A binder for this site on the DUF4440 domain-containing protein from Actinomycetes faces mixed chemistry. Oily side chains lie among charged groups and glycine-rich loops, and covering them also takes water away from their polar neighbors.

The target sequence: MSPEAQILAGLDDMYDAFLAGDRARFDIHLDAAVTTWESGLPGLLDRARLDAMRDARSPGRPGGISRLQVDPQQVDVWGEHAVARYLLTVHPEQGEQERARVTDVLRRDGAGWRIVHHHAETRPGAWGEA

The starting design, a 71-residue minibinder: MRLTRDDVRVFPAPGFAGALLRLEIDGVRLFVDPDVDDFDDTQEVEGELSDEAYELLREAYEDYVEAQRRR

Predicted complex (target, then binder):
């Protein structure tokens, strides 16, 4: 399996783990020092803040989302480092469908790939609106 | 211009820290964690909100939370 295919399969597993509420399985895909930068957060979250926020939540499945769909745009691999650029479509149980632009920076860790940085951006309204 | 409850758009928003809810009115976005007890405690706002718009977002949030509980 190519590195690109391994990375995309890992992203699919990660988002499936999110929907299942399986934090241990989700975290397989994260570097120990991962950062995230997302719409709706005050700024860059480091691993300690990410962990603290998740620790404060009720255990179990996140509600309201029926499916997360990854649409790859481009995956670049340079030896042990990679950048995955994709669209993430959020299929809600109620409310409106959302699409985010995502850039993940990854590093190889043994036989797998771990996200070192996640950047996800949405815009006012939905993509394709006038 | 007068805003109404029908002007509110609701988008579930996944994130690494957990699922948030994005509420939007008149191009202004508010992010709230539906896993909390109080709408006022964890919101992040992108833009400026009038008191009227804020209360319409609260109504939409309460409607969303109530609908989720019926599942």
């Amino acid at each position: 399996m190519s590195p690109e295919a391994q990375i995309l399969a890992g992203l699919d597993d990660m988002y499936d783990a999110f929907l299942a509420g399986d934090r241990a399985r989700f975290d397989i895909h994260l570097d120990a020092a991962v950062t995230t930068w997302e719409s709706g957060l005050p700024g860059l979250l480091d691993r300690a803040r990410l962990d603290a926020m998740r620790d404060a939540r009720s255990p179990g499945r996140p509600g309201g989302i029926s499916r997360l769909q990854v649409d790859p745009q481009q995956v670049d691999v340079w030896g042990e480092h990679a950048v995955a650029r994709y669209l993430l479509t959020v299929h809600p149980e109620q409310g409106e469908q959302e699409r985010a632009r995502v850039t993940d920076v990854l590093r190889r860790d043994g036989a797998g790939w771990r996200i070192v940085h996640h950047h996800a951006e949405t815009r006012p309204g939905a993509w394709g609106e006038a | 211009m007068r805003l109404t409850r029908d002007d509110v758009r609701v988008f579930p928003a996944p994130g690494f820290a957990g699922a948030l809810l994005r509420l939007e009115i008149d191009g202004v976005r508010l992010f709230v964690d539906p896993d909390v007890d109080d709408f006022d405690d964890t919101q992040e706002v992108e833009g400026e909100l009038s008191d009227e718009a804020y209360e319409l977002l609260r109504e939409a949030y309460e409607d969303y939370v109530e609908a989720q509980r019926r599942r």

None of these binders was made or assayed, so every structure and outcome is a prediction. Each round applies its swaps to the baseline, the best binder so far.

## Round 1: Position 61

Swapping Tyr61 to Trp leaves predicted binding about the same. Neither ring makes steady contact with the target from this spot on the binder's helix, and Tyr stays.

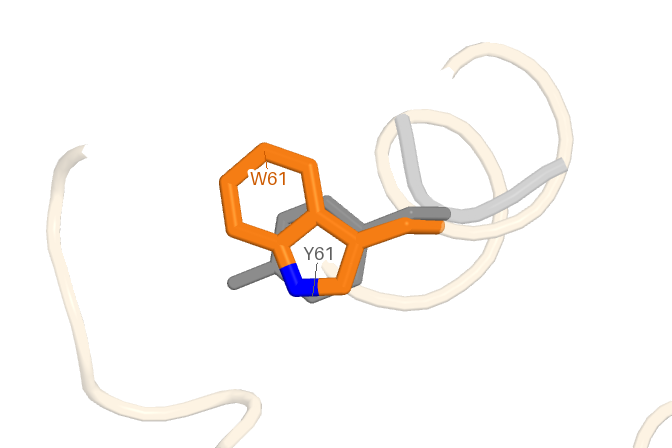
Tyr61 to Trp, old side chain gray and new orange; target residues, blue in other close-ups, are too distant to draw. Only one of the repeated predictions is pictured each time, with dashes for its possible hydrogen bonds; the discussion ignores those that don't recur across predictions.

## Round 2: Positions 31 and 44

Pairing Phe31 to Tyr with Glu44 to Ala gives a comparable predicted binder. Either ring on strand 3 rests against target Ser39 and Gly40, while Ala on strand 4 keeps target Gly40 but loses Pro42. Neither swap is adopted.

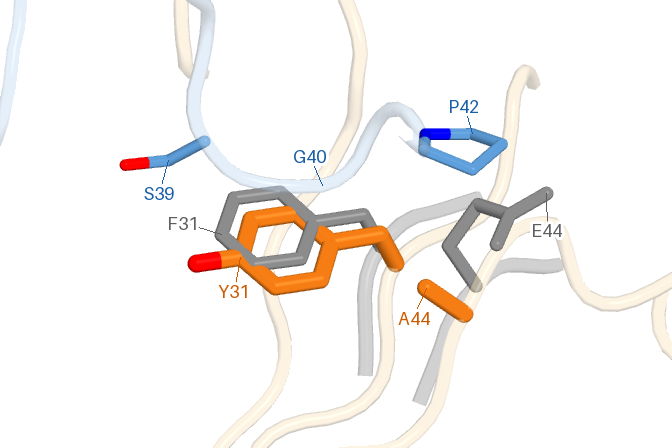
Phe31 to Tyr and Glu44 to Ala, with target Ser39, Gly40 and Pro42.

## Round 3: Position 64

Tyr64 to Pro makes a poorer predicted binder. Packing and a backbone hydrogen bond with target Gln94 disappear, as does the backbone pairing of binder Val10 with target Glu96. Proline lacks the amide hydrogen a helix relies on, so it may disturb the fold too.

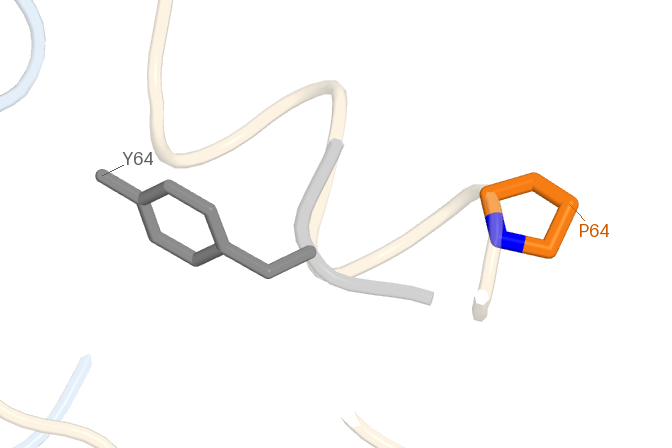
Tyr64 to Pro, with the old binder overlaid on the new pose.

## Round 4: Position 19

With Ala19 to Asp, the prediction hardly moves and the baseline stands. This strand 2 residue trades a backbone hydrogen bond to target Arg57 for contact with Pro62, perhaps an even exchange.

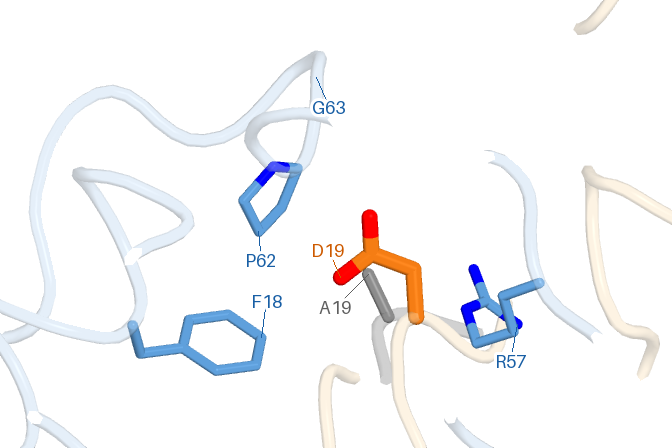
Ala19 to Asp, with target Phe18, Arg57 and Pro62.

## Round 5: Positions 19 and 31

Together, Ala19 to Ile and Phe31 to Tyr yield a better predicted binder, and both enter the baseline. Ile nestles against target Phe18, Pro62 and Ile65, while Tyr keeps the old ring's partners. Binder Ala17 now supplies a backbone hydrogen bond to target Arg57.

Burying a branched hydrocarbon in that nonpolar patch is a plausible explanation, and would fit the lack of gain from Asp. Neither swap is tried alone, though, so the credit belongs to the pair.

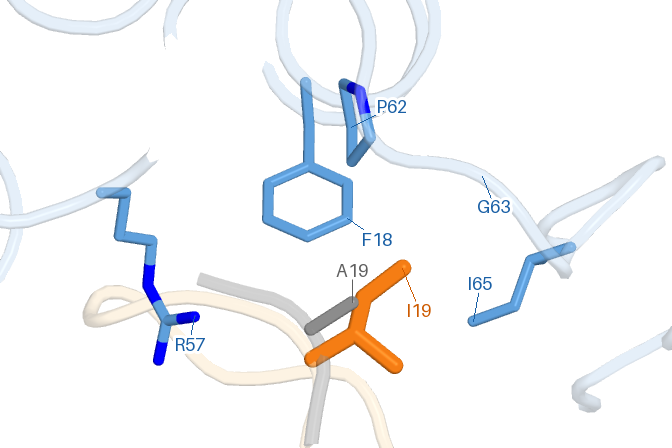
Ala19 to Ile, with target Phe18, Pro62 and Ile65.

## Round 6: Position 58

Arg58 to Lys is neutral for predicted binding and is set aside. This helix position keeps its positive charge, and neither residue steadily touches the target.

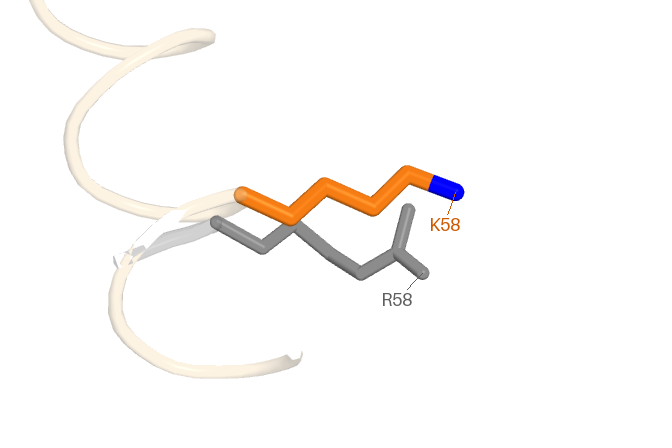
Arg58 to Lys, with no target residue near enough to draw.

## Round 7: Position 12

Changing Pro12 to Glu produces a poorer predicted binder. On strand 1, proline sits against target Ile65 and Pro92, whereas Glu only grazes the target loop from Gly63 to Ile65. A flexible, charged side chain probably suits these nonpolar neighbors less than a compact ring does.

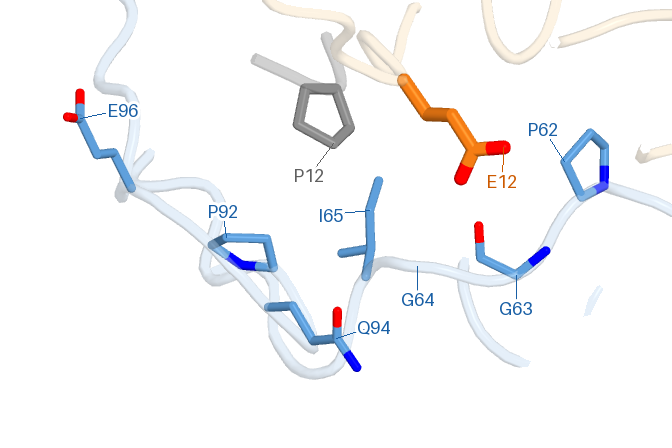
Pro12 to Glu, with target Gly63, Gly64, Ile65 and Pro92.

## Round 8: Position 16

After Phe16 to Gln, the design is a much poorer predicted binder. Phe reaches from a binder loop into a pocket formed by target Met14, Phe26, Leu30, Thr36, Leu50 and His118. Gln retains the backbone hydrogen bond to target Glu38 but loses Met14 and Leu30. Its amide likely gives up water for little return in such oily surroundings.

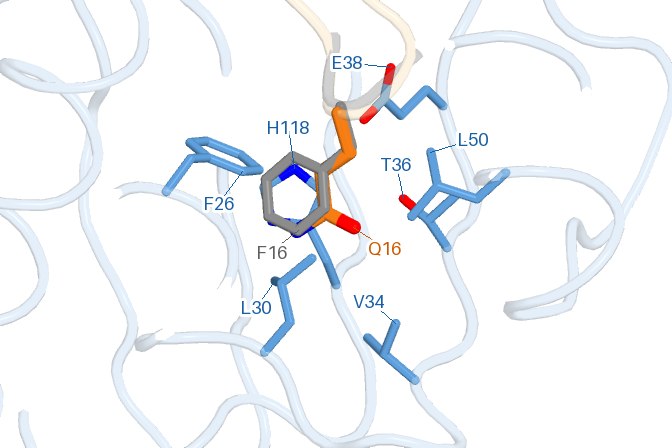
Phe16 to Gln, with target Phe26, Leu30, Thr36 and His118.

## Round 9: Position 9

Arg9 to Asn gives neither a better nor a poorer predicted binder, so Arg remains. Salt bridges from strand 1 to target Glu96 and Glu129 vanish. They may be worth little in water, or new contacts elsewhere may compensate.

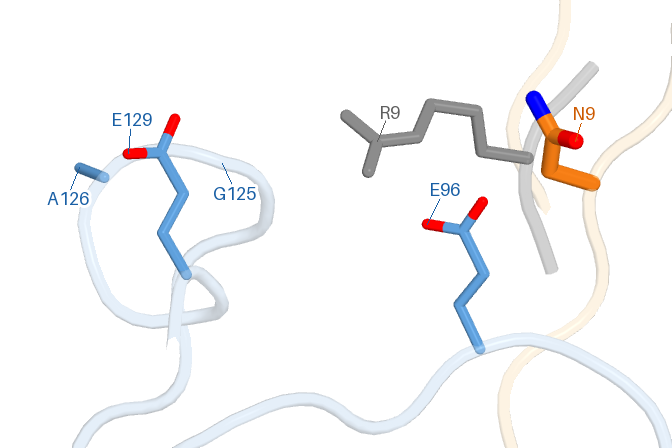
Arg9 to Asn, with target Glu96 and Glu129.

## Round 10: Position 20

Predicted binding holds level on swapping Leu20 to Glu, and the baseline is unchanged. Leu on strand 2 leans on target Gly40 and Leu41, while Glu finds no steady partner. Apparently some nonpolar contacts contribute little.

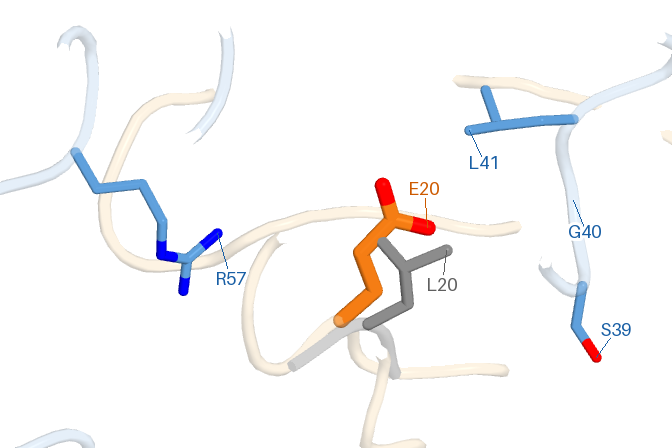
Leu20 to Glu, with target Gly40 and Leu41.

## Round 11: Position 16

Phe16 to Met results in a poorer predicted binder, though the drop is smaller than with Gln. Met reaches most of the target pocket, including Leu30, but misses target Met14. Being hydrophobic seems to go only partway, with a broad, rigid ring filling the space better.

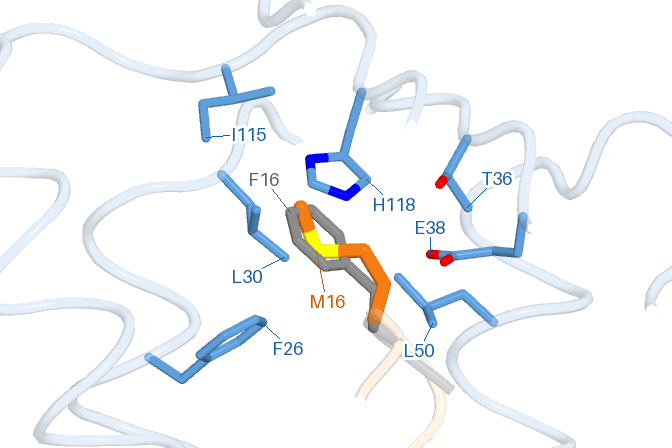
Phe16 to Met, with target Phe26, Leu30, Leu50 and His118.

## Round 12: Position 29

Arg29 to Gln makes an equivalent predicted binder and is not kept. In this baseline, Arg on strand 3 merely brushes target Thr122 through Gly125, and Gln brushes Pro124, so there seems little to lose.

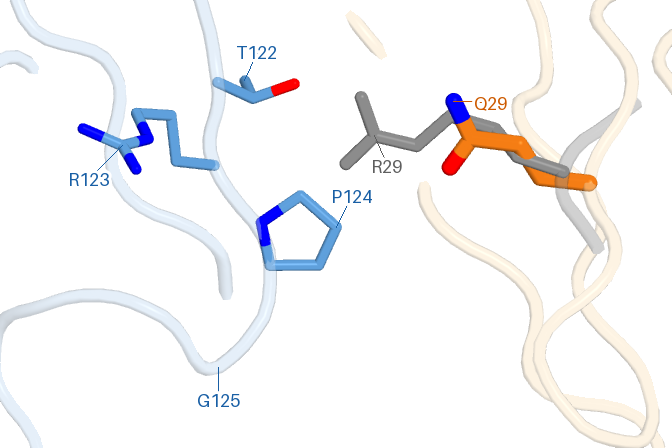
Arg29 to Gln, with target Thr122 through Gly125.

## Round 13: Positions 22 and 24

Combining Arg22 to Leu with Glu24 to Val, both on strand 2, gives a poorer predicted binder. Position 22 exchanges its salt bridge with target Glu98 for packing against Pro124, and position 24 loses its faint contact with that proline. The broken charge pair could matter, but the two effects cannot be separated.

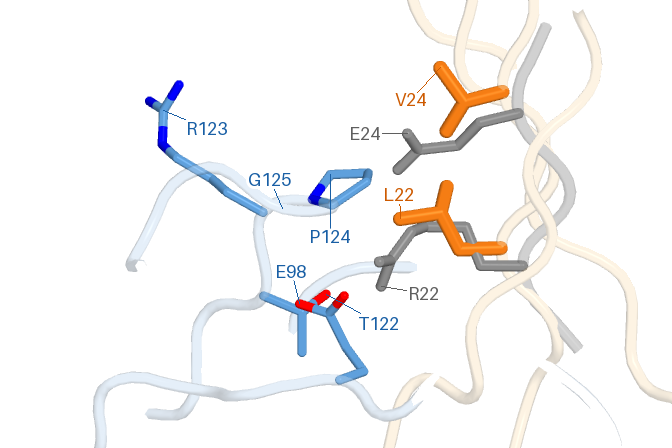
Arg22 to Leu and Glu24 to Val, with target Glu98 and Pro124.

## Round 14: Position 24

The single swap Glu24 to Leu makes a poorer predicted binder. Glu only skims target Pro124 and Leu has no steady contact, so the contacts do not explain the decline. It does caution against blaming the previous round solely on position 22.

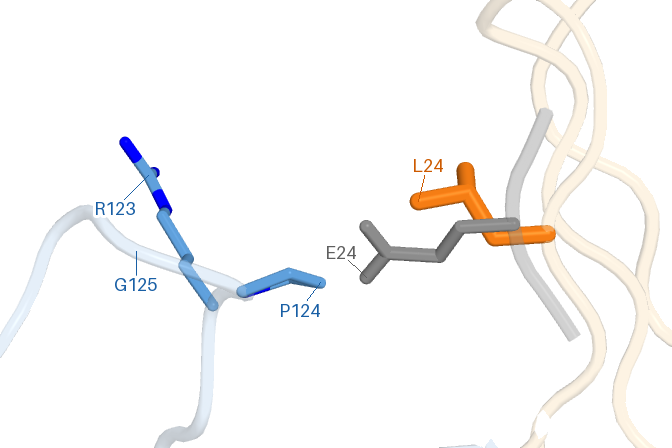
Glu24 to Leu, with target Arg123, Pro124 and Gly125.

## Round 15: Position 16

Phe16 to Glu leaves a far poorer predicted binder. The variant cannot be placed reliably on the target, so its contacts are unknown. Burying a charge in the pocket Phe occupies would presumably be very costly.

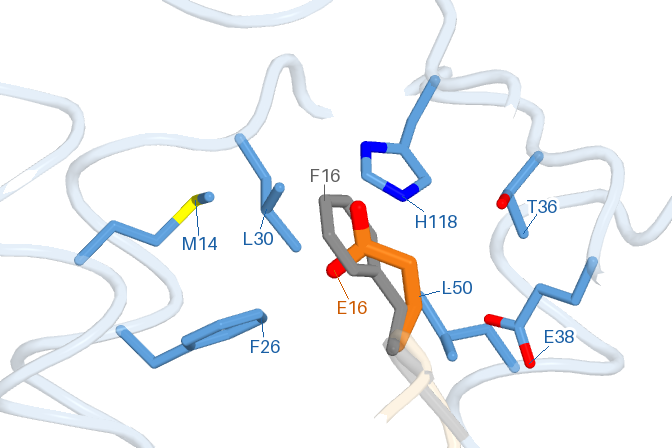
Phe16 to Glu, with target Met14, Phe26, Leu30 and Glu38.

## Round 16: Position 36

Val36 to Ala delivers a better predicted binder and joins the baseline. Neither loop residue steadily contacts the target, so any explanation is indirect. Binder Ile19 gains a backbone hydrogen bond to target Arg57, but that bond also appears in variants that bring no gain. The cause remains unclear.

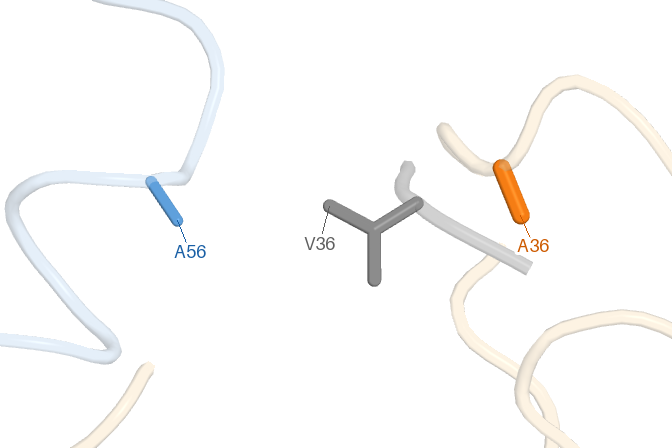
Val36 to Ala, with target Ala56.

## Round 17: Position 15

With Gly15 to Thr, the design is a better predicted binder and becomes the baseline. Gly on strand 1 scarcely meets target Phe18 and Glu38, whereas Thr settles against target Leu41. Binder Pro12 also regains the contact with target Ile65 lost in the previous round. Thr may both add packing and steady the backbone beside binder Phe16.

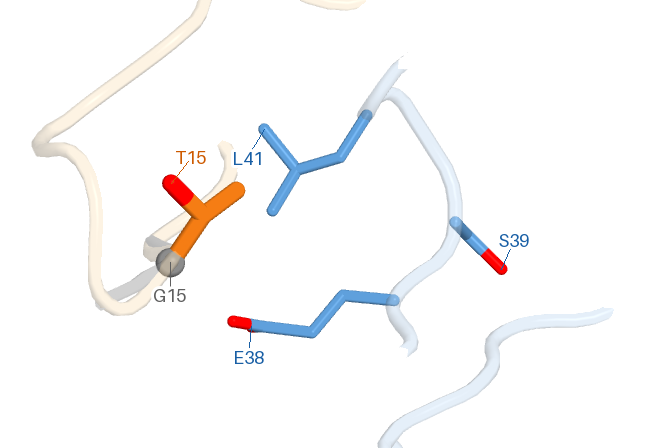
Gly15 to Thr, with target Glu38, Ser39 and Leu41.

## Round 18: Position 31

Tyr31 to Ala gives a poorer predicted binder. Ala still touches target Gly40 but no longer Ser39, and binder Phe16 loses target Leu50. A flat ring probably covers this stretch of target loop in a way a methyl group cannot.

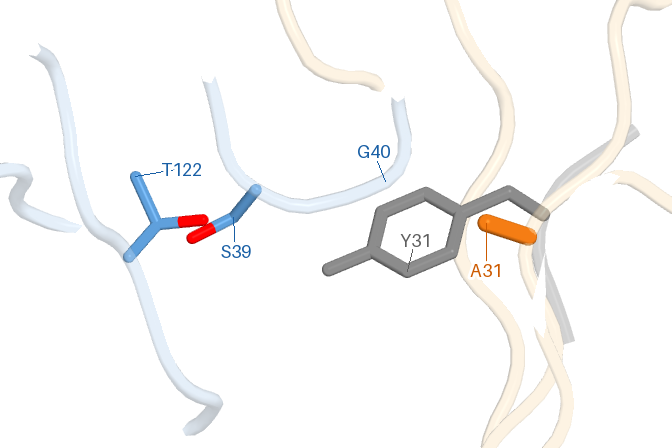
Tyr31 to Ala, with target Ser39, Gly40 and Thr122.

## What this target wants

The best design carries Gly15 to Thr, Ala19 to Ile, Phe31 to Tyr and Val36 to Ala. It is a far better predicted binder than the start, with a confidently modelled interface.

Its sequence: MRLTRDDVRVFPAPTFAGILLRLEIDGVRLYVDPDADDFDDTQEVEGELSDEAYELLREAYEDYVEAQRRR

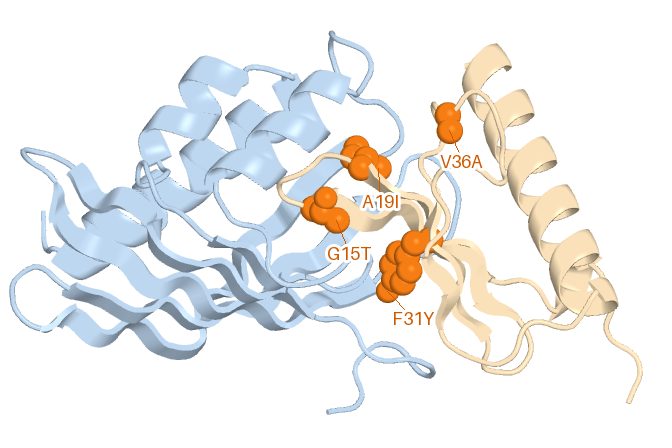
The final complex, target pale blue and binder pale orange, with side chains that differ from the start as orange spheres.

Above all, the predictions favor Phe at binder position 16, in the pocket around target Phe26 and Leu30. Nearby, they favor compact or branched side chains: Pro12 against target Ile65 and Pro92, Thr15 against target Leu41, and Ile19, introduced together with Tyr31, against target Phe18, Pro62 and Ile65. Binder Pro14 shares that patch but is never varied. An aromatic ring is preferred at position 31, and Ala over Val at 36.

Around this core, the predictions support keeping binder Tyr64 against target Gln94, along with the binder's charged Arg22 and Glu24, although Arg22 is never changed alone. Binder positions 9, 20, 29, 58 and 61 tolerate the swaps tried. The changes to avoid, by these predictions, are a polar or charged residue at 16 and, less severely, Met there, as well as Glu at 12, Leu at 24, Ala at 31 and proline in the helix at 64.